The target is a YbjN domain-containing protein from Thermaceae.

Target sequence: MYTDASPLTADELRVVLDQLHYQVERLEEDRFSIVYTTGLKASLVTYGEPSKLRSLQLRAGFTGFNRIELRHINTWNRRYRFSKAYLDGDNDPVLEFDLWLEGASPELIMTFVREFEDSCNLFFSYIRMIDAELVE

Starting antibody Fv, numbered sequentially along each chain: VH: EVQLVESGGGLVQPGGSLKLSCAASGFTFRFYLMNWVRQAPGKGLEWVARIQNPVGEDMTYYADSVKDRFTISRDDSKNTAYLQMNNLKTEDTAVYYCARLNLSSNGALDYWGQGTLVTVSS VL: QTVVTQEPSLTVSPGGTVTLTCGSSTGAVTTGNYANWVQQKPGQAPRGLIGSTSSRLSGTPARFSGSLLGGKAALTLSGVQPEDEAEYYCLLSDKSHLVFGGGTKLTVL

In silico complex, binder last:
Amino acid sequence: MYTDASPLTADELRVVLDQLHYQVERLEEDRFSIVYTTGLKASLVTYGEPSKLRSLQLRAGFTGFNRIELRHINTWNRRYRFSKAYLDGDNDPVLEFDLWLEGASPELIMTFVREFEDSCNLFFSYIRMIDAELVE
Amino acid sequence: EVQLVESGGGLVQPGGSLKLSCAASGFTFRFYLMNWVRQAPGKGLEWVARIQNPVGEDMTYYADSVKDRFTISRDDSKNTAYLQMNNLKTEDTAVYYCARLNLSSNGALDYWGQGTLVTVSS
Amino acid sequence: QTVVTQEPSLTVSPGGTVTLTCGSSTGAVTTGNYANWVQQKPGQAPRGLIGSTSSRLSGTPARFSGSLLGGKAALTLSGVQPEDEAEYYCLLSDKSHLVFGGGTKLTVL
């Protein structure tokens, strides 16, 4: 027997985010800013009605890099699960995580946010190694 | 909180070997690049070796002066980096520091140990 | 063989301003060299101050600032204190290697 969990609201999401002890600010109806312990800023965007959220996206952009190419991005995406990396219109690296909320627990949402910090830390070290020519 | 503690230094004759250890605590060790830096008596700092984190495939790099004689390694389950030094020469006499390279934040060798003395003497 | 060059010694009065420089034999220093500045006082282990050209480490006093100046990395001390008397090393990334400069002995008179 399978039953649906109650829909998550944007206000309930905020309560879950507050449990993580990161600096969190709600910027818009569908957007939060999260500052990780390293000082890295991430954007969390909600999708769906504020009373019935359907999915989340975490996003971090990295600026000031001149040696990052699509082959490096492709290598990252082949090597690491869960994230999507790409170069934006200014050729700045971007890392994203996405989560469907149907059946998601508060613990899953907290894991999603924490795992993104770890992925960002590794990704940042990766693009810096390339930019500093420490690996290629 | 963050601590790096070197050990394994001592007196050794030329041609001998030593293995240094750098025990780390207070941080997620596998996320960081680890380095050995040495300082001969009365001299400046000299970078010796680096081992990458897993995203850098644990690749290792060496100063030309120690290449093929020294081997850096890491054991992430023990939060420890190592420097195996073979065929030691008198010019290898120095205090050996371990330092972590934090490419995820400040881009610096941000924490250093207190050093361990290696003396290579006849 | 890359050589990283620093002034061997500099002197500054307490409260004064001094700039240490760090040049590379291979060309202009850029942000891609990830310049580090490291302080060492007599009998002590080295201490990181600045990474990635200008990023101050936790515990680094605000009077220390890093920059690029005329194709070199630069460490500027404004309002120098007597306890700033130390040796200062620059570290640059160069290919797969990290290369220290010879160090600058800063004397505070």

All structures and binding outcomes here are a model's predictions, not measurements.

## Mutant 1

Heavy L33V + heavy G107E + light S96Y is predicted to impair binding severely. In the starting design, heavy Leu33 rests against target Met129, while heavy Gly107 grazes target Arg128 and light Ser96 skims target Glu133 and Leu134. The model cannot place the mutant reliably, so there are no new contacts to interpret. Shortening the leucine may cost hydrophobic packing, but any of the three mutations could be responsible. The starting design remains the current lead.

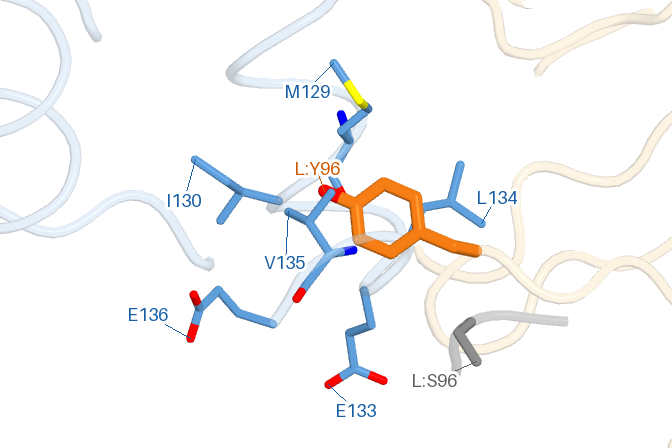
Light S96Y is overlaid on the earlier design's pose near target Glu133, Leu134 and Val135, with the old side chain gray, the new one orange and target residues blue. Here and below, any dashes link polar atoms that lie close in one sampled model; a bond that most other predictions lack is treated as absent in the text.

## Mutant 2

Heavy G107Q + light L98G is far less likely to bind, by the model. Heavy Gly107 and light Leu98 only brush target Arg128 and Leu134, respectively, and the mutant has no trustworthy pose, so contacts do not explain the drop. One possibility is that light Leu98 supports the antibody's own loops, a job glycine could not do.

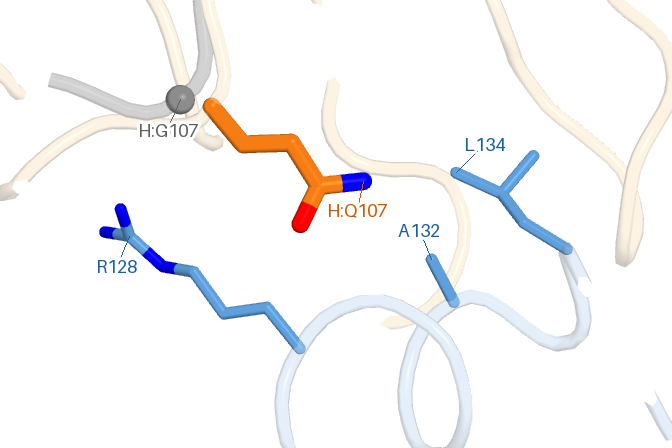
Heavy G107Q is overlaid on the earlier design's pose beside target Arg128, Ala132 and Leu134.

## Mutant 3

Heavy F31Y + light S96V outperforms the starting design in silico by a wide margin. Heavy Phe31 lies against target Asp118 and Leu122. Tyrosine keeps that packing, extends it to target Asn121 and adds a hydrogen bond to Asp118, whose carboxylate suits a hydroxyl donor. Light Val96 turns the serine's glancing contact into hydrophobic packing against target Val135. Either mutation could drive the gain, and both carry forward in the current lead.

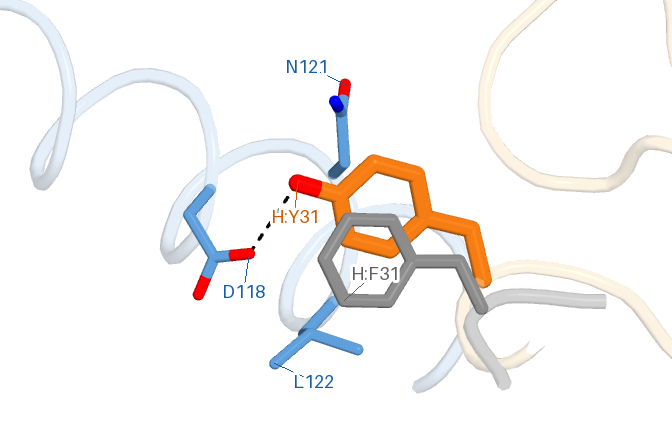
Heavy F31Y is shown with target Asp118, Asn121 and Leu122.

## Mutant 4

Heavy V55A + S104I is predicted to strengthen binding greatly. Heavy Ala55 gives up the valine's packing against target Tyr80 but keeps its backbone hydrogen bond to Arg79 and its contacts with Leu122 and Tyr126. Heavy Ile104 loses the serine's hydrogen bond to the backbone of target Asn121, yet still lies against that residue and reaches Thr38. Light Ser93 also picks up a bond to the backbone of target Ala132.

Added nonpolar contact may outweigh the lost bond, though the two mutations cannot be credited separately. This mutant becomes the current lead.

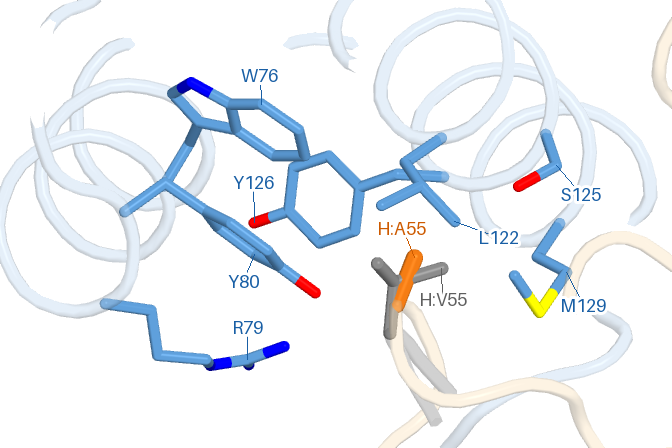
Heavy V55A is shown among target Arg79, Tyr80, Leu122 and Tyr126.

## Mutant 5

With heavy Y31N + light S52G, predicted binding is much weaker. Heavy Asn31 keeps none of the tyrosine's contacts with target Asp118, Asn121 and Leu122, probably because it is too short. Light Gly52 lacks the serine's hydrogen bond to target Arg128. The salt bridge from heavy Arg30 to target Asp118 disappears too, a reminder that mutations can disturb residues they leave unchanged.

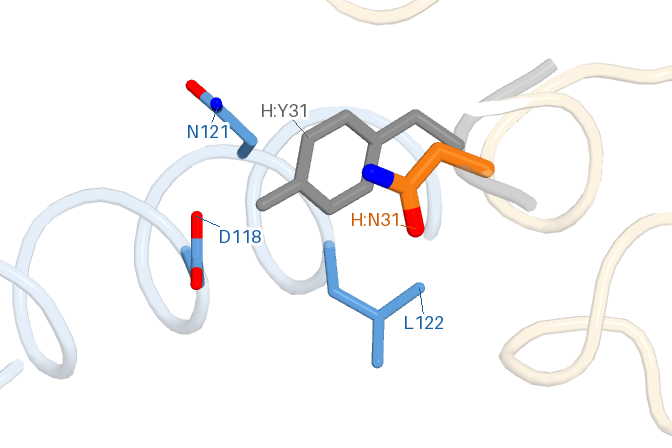
Heavy Y31N appears beside target Asp118, Asn121 and Leu122.

## Mutant 6

Heavy G56M + I104S underperforms the current lead badly in silico. Where heavy Gly56 hardly reaches target Met129, methionine contacts Tyr126, Met129 and Val135. Heavy Ser104 recovers its bond to the backbone of target Asn121 but sheds the isoleucine's packing. Elsewhere, heavy Leu103 trades target Ser125 for Leu134, and light Tyr34 and Ser93 lose hydrogen bonds. The methionine's new contacts apparently do not repay these losses, and may cause some of them.

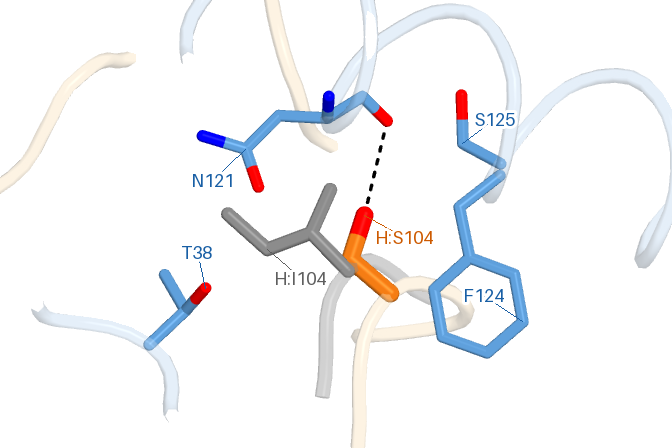
Heavy I104S is shown with target Thr38, Asn121, Phe124 and Ser125.

## Mutant 7

Heavy L101Y + L103E makes binding far less likely, by the model. Heavy Leu101 only skims target Leu134, but heavy Leu103 nestles against target Ser125, Arg128 and Met129, with a backbone hydrogen bond to Arg128. No dependable pose emerges for the mutant. Glutamate might seem a good partner for arginine, but burying a charge beside methionine is probably costly. The bulkier heavy Tyr101 could also contribute.

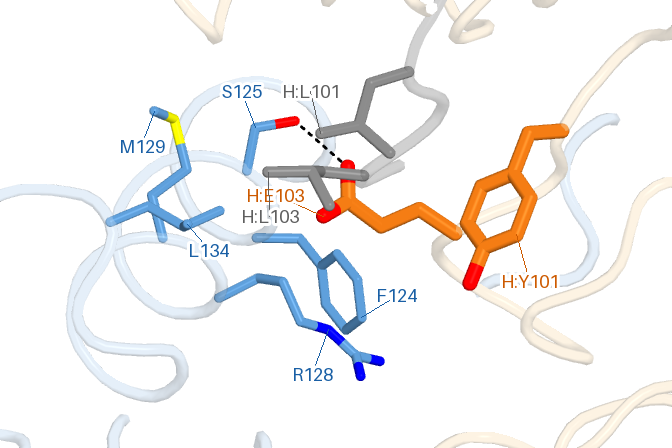
Heavy L101Y + L103E is shown near target Ser125, Arg128, Met129 and Leu134.

## Mutant 8

Heavy Y31R + light S93M is predicted to weaken binding sharply. Heavy Arg31 forms a salt bridge with target Asp118, but the tyrosine's packing goes, and heavy Arg30 loses its own bridge to that aspartate. One ion pair thus seems merely to replace another. Light Met93 swaps the serine's bond to the backbone of target Ala132 for packing against Ala132 and Leu134, and heavy Ile104 loses touch with target Thr38.

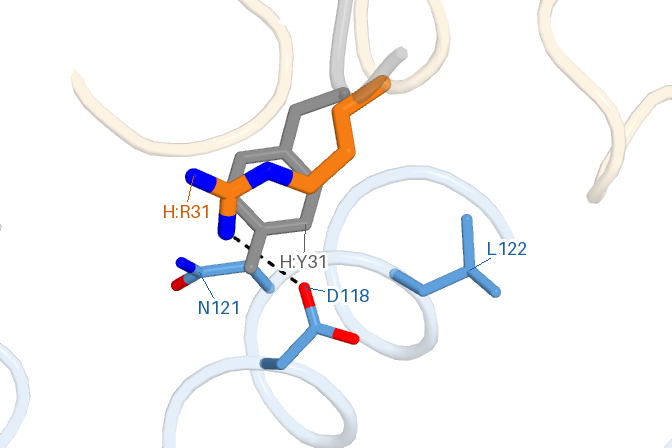
Heavy Y31R appears with target Asp118, Asn121 and Leu122.

## Mutant 9

Heavy I104L + heavy G107Y + light S93F is predicted to improve binding. Heavy Leu104 leaves target Thr38 and lies along the helix at Asn121, Phe124 and Ser125. Heavy Tyr107 hydrogen-bonds to target Arg128, which glycine only grazes, and packs against it and Ala132. Light Phe93 exchanges the serine's hydrogen bond for hydrophobic contact with target Leu134.

Light Lys95 gains a salt bridge to target Glu133, while light Tyr34 loses its contact with target Arg128 and its bond to Asp131. Broader packing plausibly tips the balance, and all three mutations join the current lead.

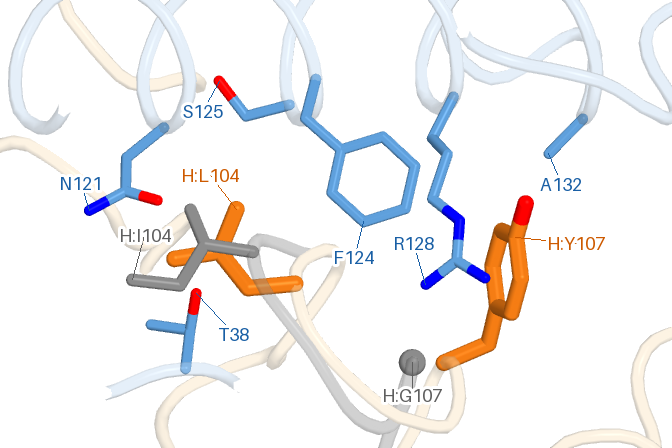
Heavy I104L + G107Y is shown with target Asn121, Phe124, Ser125, Arg128 and Ala132.

## Mutant 10

Heavy R30L + R50N + L103W greatly underperforms in silico. In the current lead, heavy Arg30 pairs with target Asp118, heavy Arg50 touches target Leu134 and bonds to its backbone, and heavy Leu103 fits among target Arg128, Met129 and Leu134. The mutant's placement is too uncertain to read. Losing both arginines and crowding the leucine's site with tryptophan are plausible causes that cannot be separated.

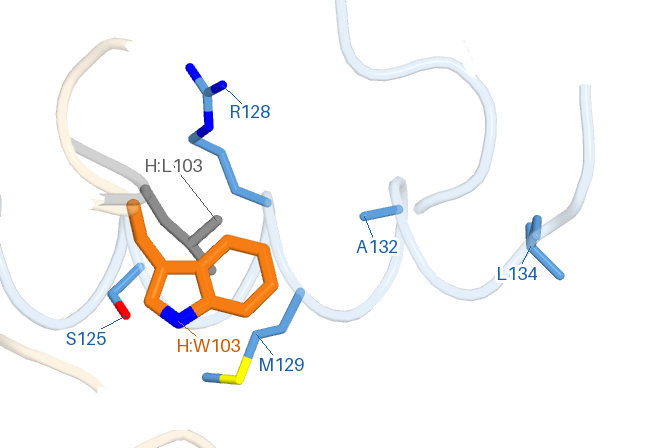
Heavy L103W is shown near target Arg128, Met129 and Leu134.

## Mutant 11

Heavy S105L + heavy Y107L + light V96S is less likely to bind, by the model. Heavy Leu105 retains the serine's hydrogen bond to target Arg128, which is made through the backbone. Heavy Leu107 still touches that arginine but lacks the tyrosine's bond to it and its contact with target Ala132.

Light Val96 by now shares a backbone hydrogen bond with target Glu133 and packs along Leu134, Val135 and Glu136, whereas serine offers only a bond to Glu136. Thinner packing at these two sites may explain the decline.

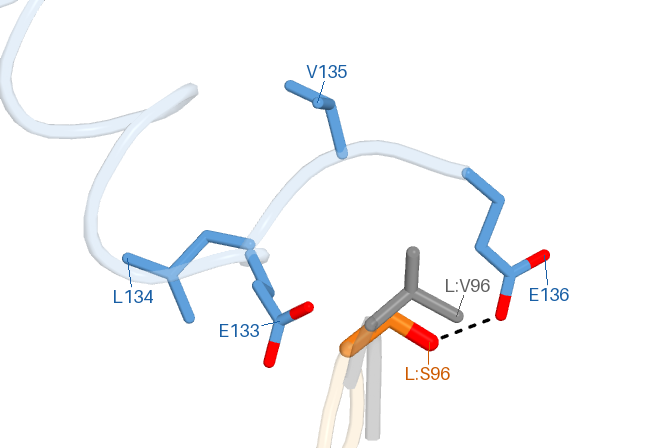
Light V96S is shown alongside target Glu133, Leu134, Val135 and Glu136.

## Mutant 12

For heavy L33Y + G56K + Y107R, the model predicts severely impaired binding. Heavy Leu33 and, faintly, Gly56 contact target Met129 in the current lead, and heavy Tyr107 engages target Arg128. The mutant yields no reliable pose, so explanations are tentative: two larger side chains may crowd the methionine, and the new arginine may repel the target's.

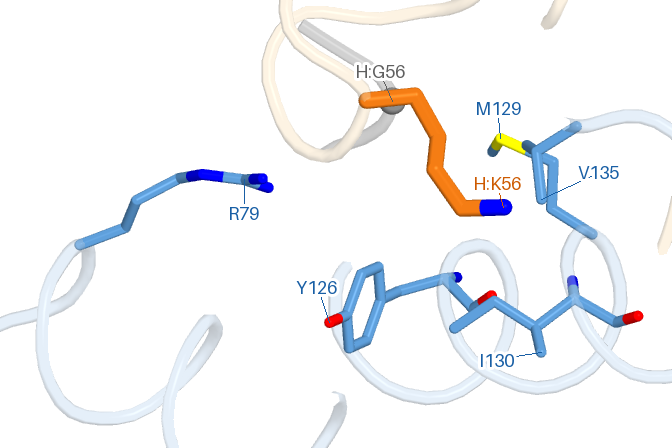
Heavy G56K is overlaid on the earlier design's pose near target Tyr126, Met129 and Val135.

## Mutant 13

Heavy Q52N + heavy L103F + light V96S underperforms by a large margin in silico. Heavy Asn52 keeps the glutamine's contact with target Met129 and its bond to the Leu134 backbone. Heavy Phe103 keeps the leucine's contacts and adds target Ala132. The visible losses lie along the target's tail, where light Ser96 forfeits the valine's packing and backbone bond, and heavy Arg50 no longer bonds to target Leu134. A new bond there from heavy Tyr61 apparently does not compensate.

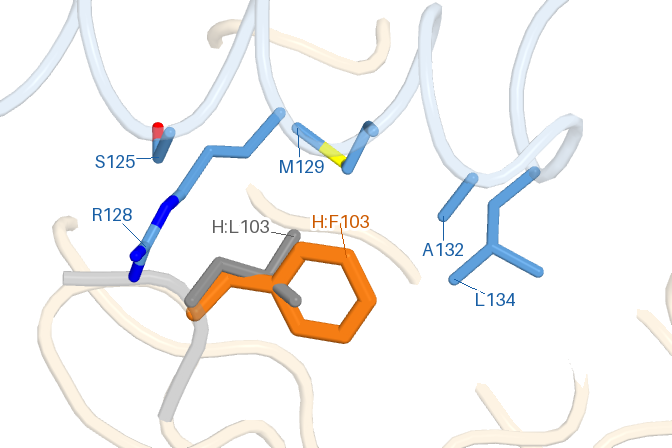
Heavy L103F is shown among target Arg128, Met129, Ala132 and Leu134.

## Mutant 14

Heavy Q52N + L103F, with light Val96 left in place, is also predicted to weaken binding greatly, so the heavy pair is enough to cause a large drop. Both residues again preserve their predecessors' contacts. However, heavy Leu104 loses target Ser125, and light Val96 loses target Val135 and its bond to Glu133. The larger ring or the shorter amide may shift the fit at the expense of other positions.

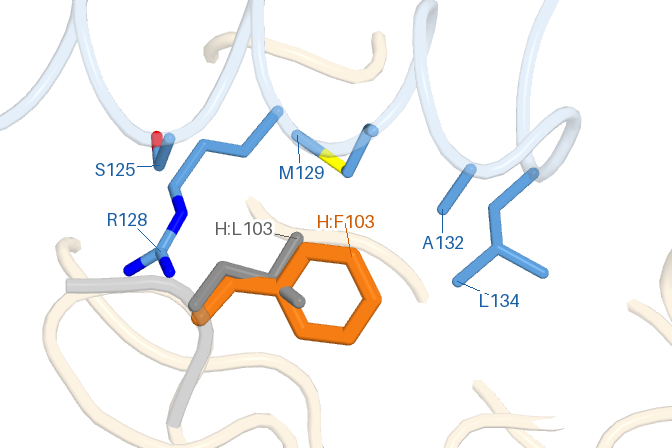
Heavy L103F appears with target Ser125, Arg128, Met129, Ala132 and Leu134.

## Mutant 15

Heavy Q52F + N53Q is predicted to impair binding. Heavy Phe52 spreads across target Leu122, Ser125, Tyr126 and Met129, but cannot make the glutamine's bond to the Leu134 backbone. Heavy Gln53, one carbon longer than asparagine, loses the bond to target Ser125, and heavy Ala55 loses its bond to target Arg79. Although heavy Tyr31 and Tyr61 form new hydrogen bonds, the original polar arrangement seems worth more than the added packing.

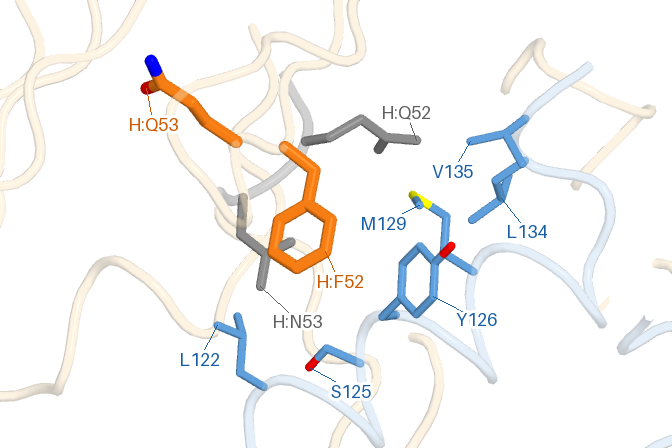
Heavy Q52F + N53Q is shown with target Leu122, Ser125, Tyr126, Met129 and Leu134.

## Mutant 16

Light F93Y + D94S leaves predicted binding essentially unchanged. Light Tyr93 keeps the ring contact with target Leu134 and adds Ala132, while neither aspartate nor serine at light position 94 engages the target consistently. Light Val96 loses its backbone bond to target Glu133, perhaps offsetting the added contact. The current lead stays.

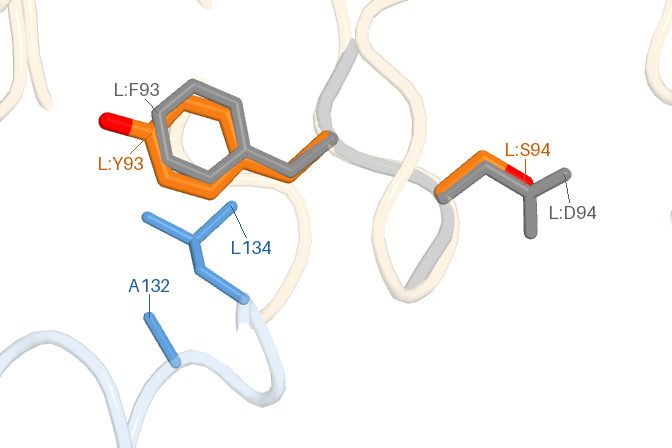
Light F93Y + D94S is shown near target Ala132 and Leu134.

## What the target wants

Mutant 9 is the best design overall and far outperforms the start in silico. It carries heavy F31Y + V55A + S104L + G107Y and light S93F + S96V.

Final sequence: VH: EVQLVESGGGLVQPGGSLKLSCAASGFTFRYYLMNWVRQAPGKGLEWVARIQNPAGEDMTYYADSVKDRFTISRDDSKNTAYLQMNNLKTEDTAVYYCARLNLLSNYALDYWGQGTLVTVSS VL: QTVVTQEPSLTVSPGGTVTLTCGSSTGAVTTGNYANWVQQKPGQAPRGLIGSTSSRLSGTPARFSGSLLGGKAALTLSGVQPEDEAEYYCLLFDKVHLVFGGGTKLTVL

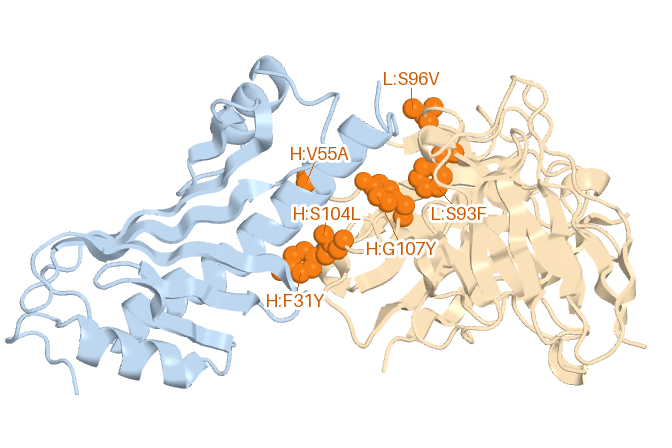
The whole final complex is shown with the target pale blue, the binder pale orange and the side chains that differ from the start as orange spheres.

The predictions favor a binder that follows the target's helix from Asp118 to Ala132 and holds the tail from Glu133 to Glu136. Because every mutant combines mutations, preferences at single positions are inferences.

Along the helix, the model favors tyrosines at heavy 31 and 107, which both pack against and hydrogen-bond to target Asp118 and Arg128, respectively. Between them, it favors leucines at heavy 33 and 103 around target Met129, and an aliphatic side chain at heavy 104. On the tail, it favors an aromatic ring at light 93 and a compact hydrophobic residue such as valine at light 96.

The favored polar contacts are hydrogen bonds from heavy Arg50 and Gln52 to the target Leu134 backbone and from heavy Asn53 to target Ser125. Salt bridges join heavy Arg30, heavy Glu57 and light Lys95 to target Asp118, Arg79 and Glu133, respectively. Alanine suffices at heavy 55, which bonds through its backbone.

The predictions disfavor combinations that remove the ring at heavy 31, enlarge heavy Gly56 or Leu103, put a charge at heavy 103 or 107, or replace heavy Gln52. An added contact is best judged together with whatever the rest of the interface loses.